The binder, an antibody Fv, covered an acidic face of acyl carrier protein from Bacillota, where a short glycine-histidine-glycine stretch of loop lay among helices bearing both carboxylates and hydrophobic side chains.

Target sequence: MITDVVKGIIAEVIGHGDPNEVSTSMDFEDDLQMDEDDLVEVLEALEAEYDIDLVNLDYSQFKKVKHLISYLKEIL

Starting Fv: VH: QVQLKQSGAELMKPGASVKISCKATGYDFTERVMEWVKQRPGHGLEWIGEINPKKGIANYNEKFKGKATLTADTSSNTAYMQLSSLTSEDSAVYYCAREMGPITYTEGSNGFAFWGQGTSVTVSS VL: DIQLTQSPASLSASVGETVTITCRASGNIDGDLAWYQQKQGKSPQLLVYNANTLADGVPSRFSGSGSGTQYSLKINSLQPEDFGNYYCQHTELFSSTFGGGTKLELK

Co-folded model of the target and the binder:
């Protein structure tokens, strides 16, 4: 569930239509071509989805998709 | 009603450059990548590359690096492809296309559901 | 990089026949495969996505199947409007490839 939501939001942010193309092992910058603004957009969408606060974190800790998923699983 | 409208046919001389346009309507142009495809007479479809209109970043089929340059103008909702150093091998129909997009956050497709009408480029001998 | 091999390259058939076109991938693509129909002088049209899901408006006589490296498009009870070219496609993030195509002609 959380994994599917994160993949779907990432696919939307990078302009592609298939969430299953996003692997949890992917690096946000090197594999998904995302910059800081893109990652903020993902975090903002997750804030709206789960009613949580994410953009005030040190999100440099989220280098890979799985890092974000693991964090979300811990707090949700 | 997603629509992609391409510029008209081009008759070009060898060595010249040509710029083909693809105007998008019916969706937020900045939210989806734009794809480009080549089809030579009697040949199949070849993927050229894609452009992310929001970021201005393109990804290319290696075969077309140095031949094709993809750009986008978000103020006019128009994607462009420039072909350089034209030869007879560049004579083809060129399409812009867009992916179907997400259906839900767990379902979607990168299949090209929307296509322009094609732009014929003919490079004279 | 994934390469797609379509077969046959061309196929002659009569109206009312059932035909099958295949697409073989050079590696496992996990059902990430689309099929297109292109009629003479027209743009390609998406028929099937995700290996087996029909696009909106596509007649139910078309069906896609397969897994792993081997995929098929089946057309039951061919109609006159079905003659033309068929292409498979695999898409990854930031890249795509097409099969070589299959020309379906009236016998």
């Amino acid at each position: 569930m959380i994994t599917d939501v994160v993949k779907g939001i990432i696919a939307e942010v990078i302009g592609h239509g298939d969430p299953n193309e996003v692997s949890t092992s992917m690096d946000f910058e090197d594999d998904l071509q995302m910059d800081e603004d893109d990652l903020v957009e993902v975090l903002e969408a997750l804030e709206a989805e789960y009613d949580i606060d994410l953009v005030n974190l040190d999100y440099s800790q989220f280098k890979k998709v799985k890092h974000l998923i693991s964090y979300l699983k811990e707090i949700l | 009603q997603v629509q992609l409208k391409q510029s008209g046919a081009e008759l070009m001389k060898p060595g010249a450059s040509v710029k083909i346009s693809c105007k998008a309507t019916g969706y937020d142009f900045t939210e989806r990548v734009m794809e480009w495809v080549k089809q030579r007479p009697g040949h199949g479809l070849e993927w050229i590359g894609e452009i992310n209109p929001k970021k201005g970043i393109a990804n290319y089929n290696e075969k077309f690096k140095g031949k094709a340059t993809l750009t986008a103008d978000t103020s006019s909702n128009t994607a462009y492809m420039q072909l350089s150093s034209l030869t007879s091998e560049d004579s083809a129909v060129y399409y812009c296309a867009r992916e179907m997009g997400p259906i839900t956050y767990t379902e979607g497709s990168n299949g090209f559901a929307f296509w322009g009408q094609g732009t014929s480029v003919t490079v004279s001998s | 990089d994934i390469q797609l091999t379509q077969s046959p390259a061309s196929l002659s058939a009569s109206v009312g026949e059932t035909v099958t076109i295949t697409c073989r991938a050079s590696g496992n693509i996990d059902g990430d495969l689309a099929w297109y129909q292109q009629k003479q002088g027209k743009s390609p049209q998406l028929l099937v996505y995700n290996a087996n899901t029909l696009a909106d408006g596509v007649p139910s006589r078309f069906s896609g199947s397969g897994s792993g490296t081997q995929y098929s498009l089946k057309i039951n009870s061919l109609q006159p409007e079905d003659f033309g070219n068929y292409y498979c496609q695999h898409t990854e993030l930031f890249s795509s490839t097409f099969g070589g195509g299959t020309k379906l002609e009236l016998k």

All structures and outcomes described here were predicted by a model, and none was measured in an experiment. Numbering is sequential along each chain and follows no antibody scheme. Binder residues are marked heavy or light, and all others belong to the target. Each design was made from, and compared with, the best so far, called the working design.

Heavy Asn59Ser + Gly108Ala gave a poorer predicted binder than the starting Fv. In CDR-H2, serine kept the asparagine's hydrogen bond to target Gln33. In CDR-H3, alanine rested against Pro19, which glycine had only grazed, but heavy Asn110 lost its hydrogen bond to the Gly17 backbone. The added methyl may have shifted the loop, although either mutation could have been responsible.

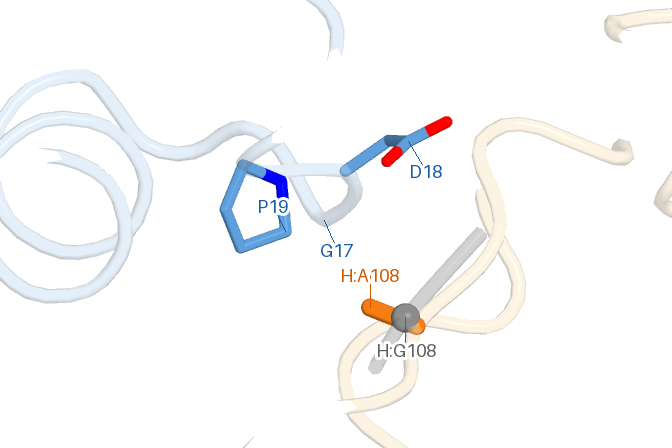
Heavy Gly108Ala is shown with the old residue in gray, the new in orange, and target Gly17, Asp18 and Pro19 in blue. Only one of the repeated predictions is pictured each time, with dashes for its possible hydrogen bonds; the text follows the consensus of the predictions, so the two can differ.

Heavy Val33His + Gly108Pro brought a large predicted loss. Heavy Val33, in CDR-H1, had lain against target His16 and formed a backbone-to-backbone hydrogen bond with Gly15. The variant could not be placed reliably, so crowding by histidine and distortion of CDR-H3 by proline remained only possible explanations.

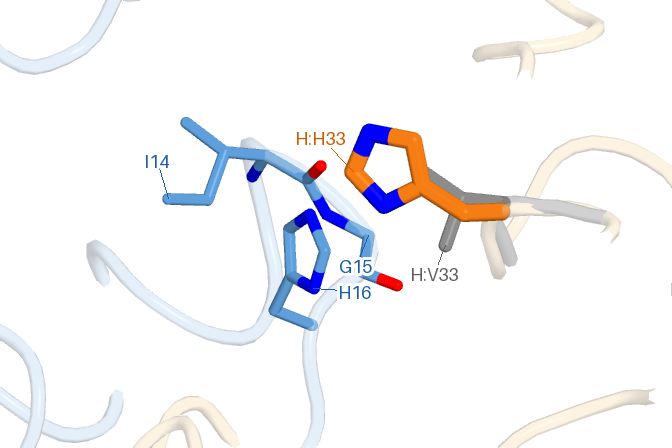
Heavy Val33His is laid onto the earlier design's pose beside target Ile14, Gly15 and His16.

With heavy Glu50Ile, predicted binding was reduced. This CDR-H2 glutamate had hydrogen-bonded to target His16, whereas isoleucine found no lasting partner. Light Phe94 also came away from His16, and heavy Asn110 lost its bond to the Asp18 backbone. The histidine appeared to need a polar partner here.

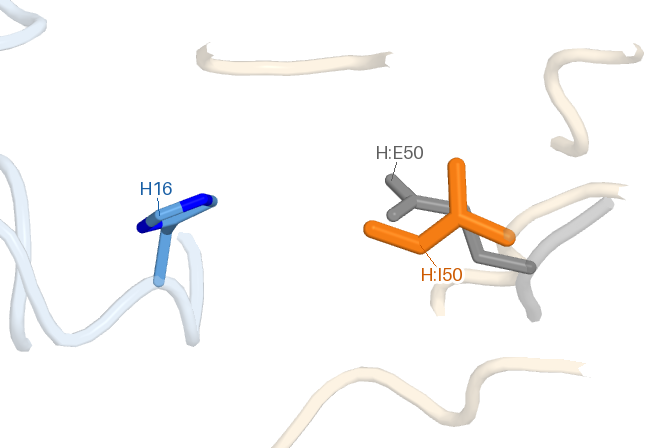
Heavy Glu50Ile is shown with target His16.

Heavy Tyr105Ala left predicted binding essentially unchanged, and the starting Fv remained the working design. The CDR-H3 tyrosine had leaned on target Asp4 and Val5, while alanine only brushed Gly8. In that arrangement the ring apparently contributed little overall, despite touching the helix.

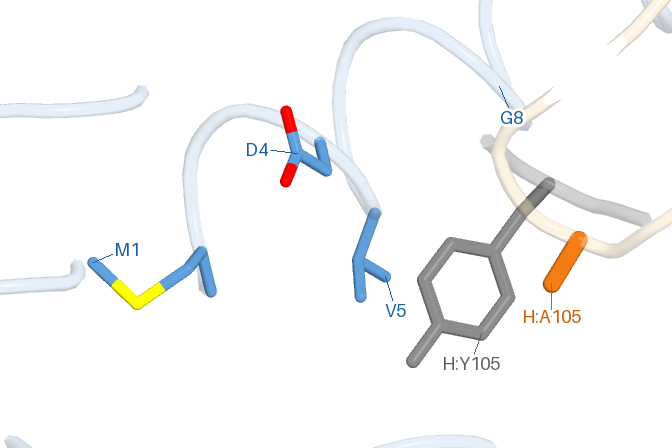
Heavy Tyr105Ala appears beside target Met1, Asp4, Val5 and Gly8.

Heavy Glu99Tyr was predicted to destabilize the complex. From the base of CDR-H3, glutamate had hydrogen-bonded to both target His16 and the Gly17 backbone. Tyrosine still touched the histidine but made neither bond, and heavy Asn110 lost its hold on the neighboring target backbone. Ring packing seemed a poor substitute for the carboxylate's hydrogen bonds.

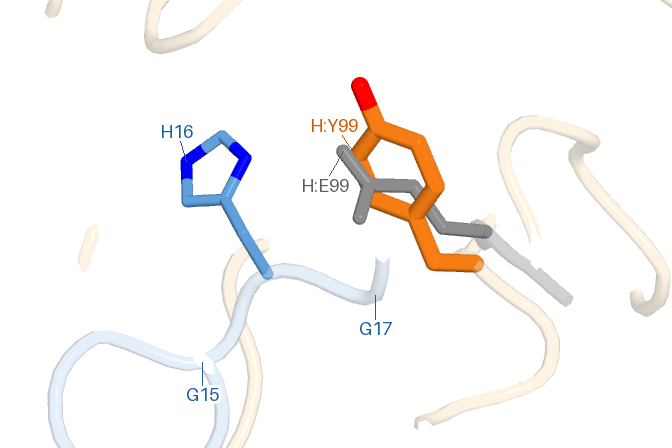
Heavy Glu99Tyr is drawn with target Gly15, His16 and Gly17.

The modelled interaction got much weaker with heavy Glu50Tyr. Tyrosine pressed against target His16 in place of the glutamate's hydrogen bond. The histidine also lost its bond to heavy Glu99 and took up one with heavy Glu35, while the bond from heavy Asn59 to Gln33 broke. The bulky ring probably forced a rearrangement that the new contacts could not repay.

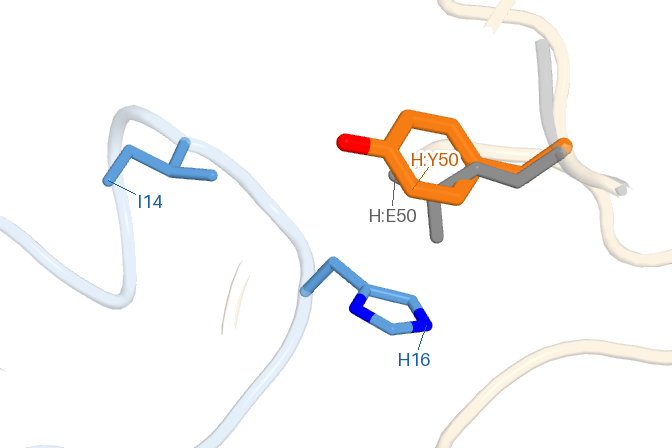
Heavy Glu50Tyr is shown with target Ile14 and His16, with the old binder laid onto the new pose.

Heavy Val33Ile + light Leu93Ala was a far poorer predicted binder. Light Leu93, in CDR-L3, had nestled among target Ile14, His16, Glu21 and Met26. No dependable pose emerged for the variant. Alanine may have left a cavity, or isoleucine may have crowded His16, and the pair could not separate these effects.

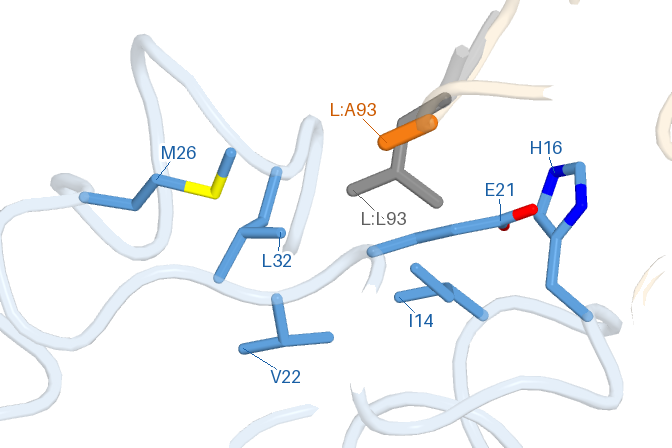
Light Leu93Ala appears with target Ile14, His16, Glu21, Val22, Met26 and Leu32.

Heavy Thr106Ile + light Phe94Val sharply reduced predicted binding. The threonine had touched target Asp4 from CDR-H3, and the CDR-L3 phenylalanine had covered His16, Leu32 and Gln33. Losing that broad aromatic surface was a plausible cause, but the variant's placement was too uncertain to read new contacts, and neither mutation was tried alone.

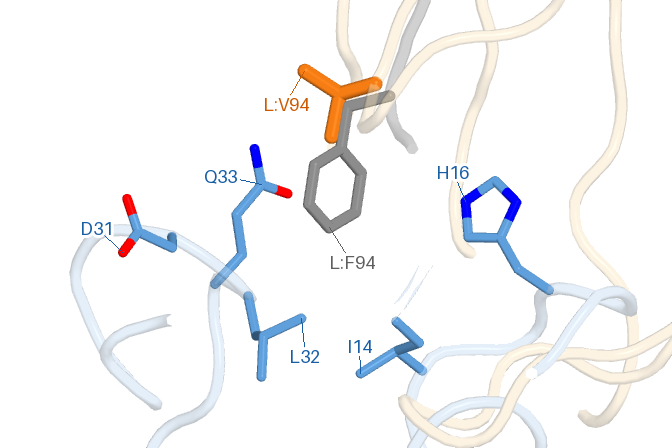
Light Phe94Val is laid onto the earlier design's pose with target Ile14, His16, Asp31, Leu32 and Gln33.

Heavy Thr104Trp produced a predicted loss. Threonine had only skimmed target Pro19, and tryptophan made similarly slight contact with Glu12. Meanwhile heavy Glu99 came off His16, and heavy Glu31 sat near the like-charged Glu41. The indole seemed to disturb CDR-H3 without finding a site of its own.

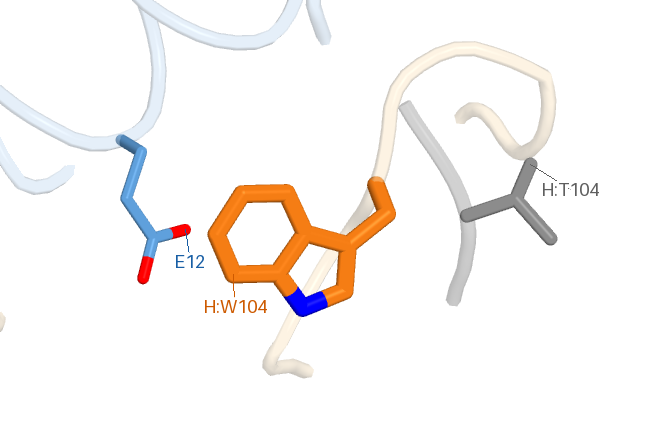
Heavy Thr104Trp is shown beside target Glu12.

Heavy Ile57Arg + Ile103Tyr improved predicted binding and became the working design. In CDR-H2, isoleucine had scarcely reached target Gln33, whereas arginine lay against it and hydrogen-bonded to its backbone. Heavy Lys54 gained a bond to the Val13 backbone, though heavy Asn110 lost its bonds to Gly17 and Asp18. Heavy position 103 made no persistent contact before or after. Arginine's reach and positive charge offered the likelier explanation on this acidic surface, but its effect was not isolated.

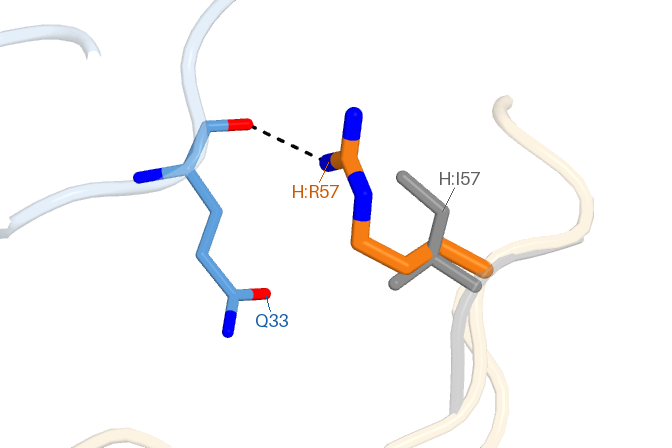
Heavy Ile57Arg is drawn with target Gln33.

Heavy Glu31Arg + light Asp32Asn was predicted to stabilize the complex, and both mutations were carried forward. Heavy Glu31, in CDR-H1, had been close to target Glu41, and arginine turned that like-charge pairing into a salt bridge. Light Asp32, in CDR-L1, had faced Asp18 and Glu21, and neutral asparagine now hydrogen-bonded to Glu21. Heavy Lys54 also gained a salt bridge to Asp38. Both mutations plausibly relieved repulsion, though their shares were unknown.

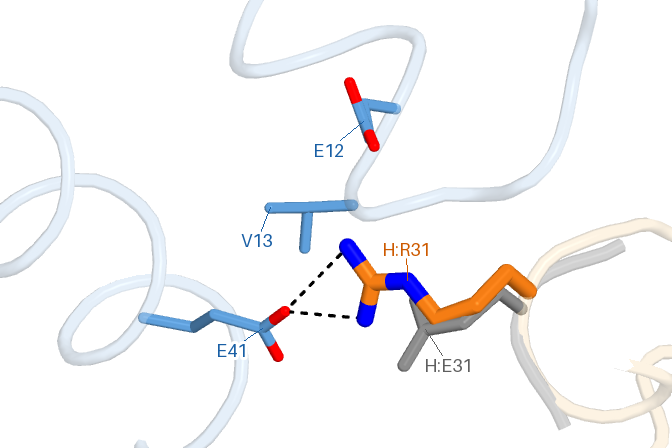
Heavy Glu31Arg appears with target Glu12, Val13 and Glu41.

Heavy Arg31His + Asn59Leu made the modelled interaction far weaker than in the new working design. Histidine, shorter and mostly neutral, gave up the salt bridge to target Glu41 and only grazed Glu12 and Gly15. Leucine could not keep the hydrogen bond to Gln33, and light Phe94 slipped off His16. The lost polar contacts probably mattered, in unknown proportion.

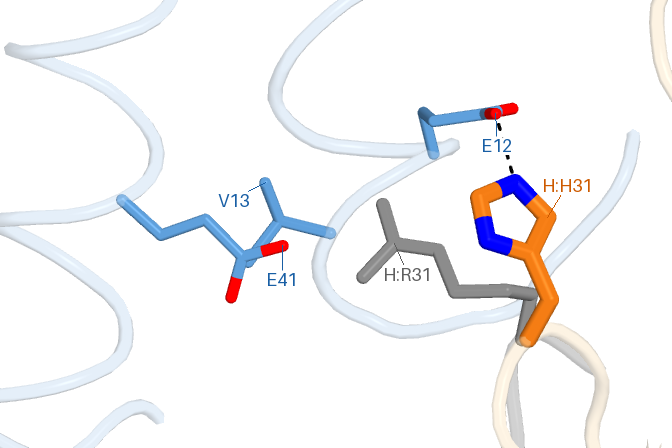
Heavy Arg31His is shown beside target Glu12, Val13 and Glu41.

Heavy Arg31Trp + Glu99Asp was a poorer predicted binder. Tryptophan exchanged the salt bridge with target Glu41 for a hydrogen bond to Glu12. Aspartate still reached the Gly17 backbone but no longer engaged His16, where heavy Arg32 now made contact. Keeping the charge at heavy position 99 without glutamate's length may have been insufficient, although the missing salt bridge could equally explain the result.

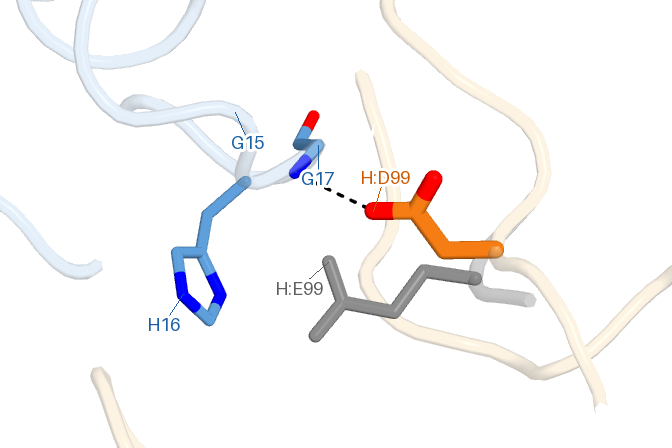
Heavy Glu99Asp is drawn with target Gly15, His16 and Gly17.

Predicted binding fell with heavy Thr106Gly. Threonine's contact with target Asp4 disappeared, as did the hydrogen bonds from heavy Glu99 to His16 and from heavy Arg57 to Gln33. Heavy Tyr103 picked up contacts with Ala11 and Glu12, which suggested that the flexible glycine let CDR-H3 settle into a less favorable shape.

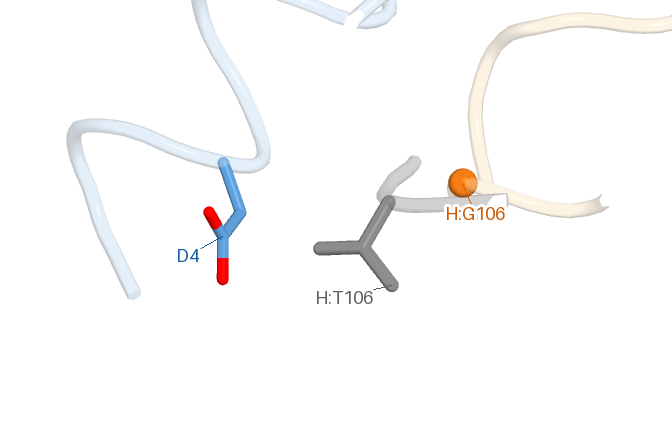
Heavy Thr106Gly appears beside target Asp4.

Heavy Pro102Leu + light Thr91Lys yielded a predicted gain and became the working design. In CDR-H3, proline had rested on target Gly17, while leucine spread across Glu12, Gly17 and Pro19. The CDR-L3 lysine only brushed His16 and Glu21, though its charge may have suited the acidic surroundings. Heavy Val33 closed onto Gly15, and heavy Tyr105 lost a hydrogen bond to Glu49. Broader packing was a reasonable explanation, but neither mutation could be credited alone.

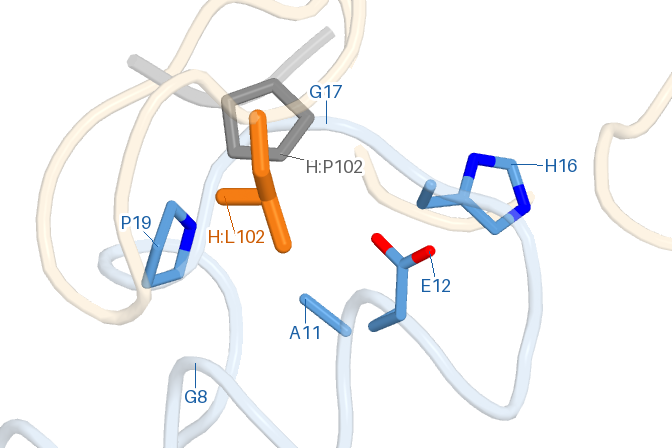
Heavy Pro102Leu is shown with target Gly8, Ala11, Glu12, His16, Gly17 and Pro19.

Heavy Tyr105Phe was a better predicted binder and was kept. Both rings lay against target Val5, Ile9 and Glu49, so the contacts did not explain the difference. The tyrosine had already lost its bond to Glu49, and removing its hydroxyl may have spared the cost of burying an unpaired polar group. Alanine had made no difference earlier, but the ring then sat differently, against Asp4 and Val5.

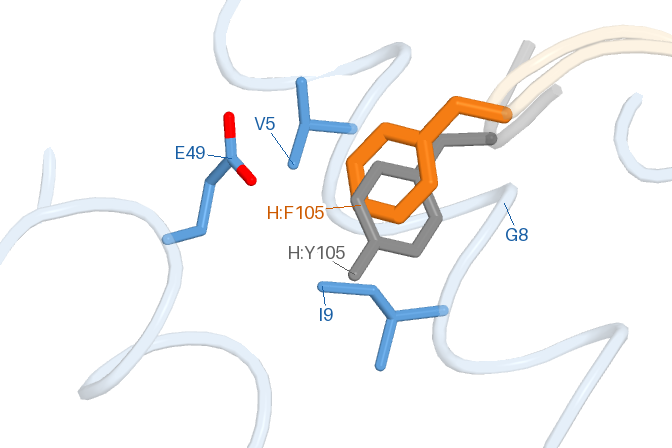
Heavy Tyr105Phe is drawn with target Val5, Gly8, Ile9 and Glu49.

That design was the best overall and a far better predicted binder than the start, with a confidently modelled interface. It carried heavy Glu31Arg + Ile57Arg + Pro102Leu + Ile103Tyr + Tyr105Phe and light Asp32Asn + Thr91Lys.

Final Fv: VH: QVQLKQSGAELMKPGASVKISCKATGYDFTRRVMEWVKQRPGHGLEWIGEINPKKGRANYNEKFKGKATLTADTSSNTAYMQLSSLTSEDSAVYYCAREMGLYTFTEGSNGFAFWGQGTSVTVSS VL: DIQLTQSPASLSASVGETVTITCRASGNIDGNLAWYQQKQGKSPQLLVYNANTLADGVPSRFSGSGSGTQYSLKINSLQPEDFGNYYCQHKELFSSTFGGGTKLELK

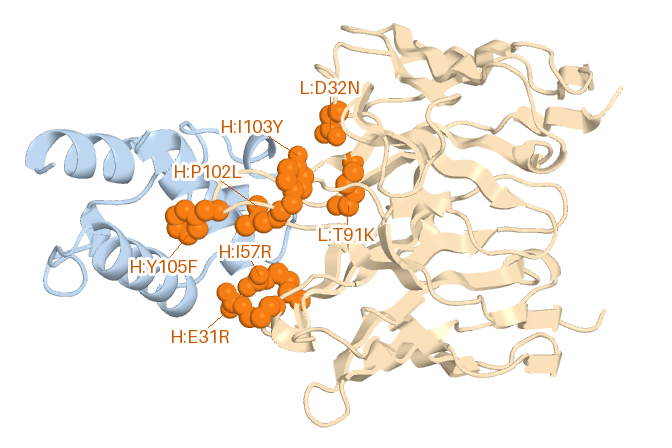
The whole final complex is shown with the target in pale blue, the binder in pale orange, and side chains that differ from the start as orange spheres.

The predictions favored a close, partly polar enclosure for target His16: glutamates at heavy 50 and 99 for hydrogen bonds, compact valine at heavy 33, and large hydrophobic side chains at light 93 and 94 over Ile14, Met26 and Leu32. Around it they favored positive charge, with heavy Arg31, Arg32, Lys54 and Lys55 meeting the carboxylates of Glu12, Asp35, Asp38 and Glu41, and a neutral amide at light 32 beside Glu21. Target Gln33 was served by hydrogen-bonding side chains at heavy 57 and 59. Along the first helix, the preferred CDR-H3 had leucine at heavy 102, phenylalanine at heavy 105 and threonine at heavy 106.

The predictions argued against acids facing the target's carboxylates, against replacing either glutamate at His16, and against tryptophan at heavy 104 or glycine at heavy 106. Enlarging heavy Val33 or Gly108 and shrinking light Leu93 or Phe94 also accompanied predicted losses, though that evidence came only from paired mutations.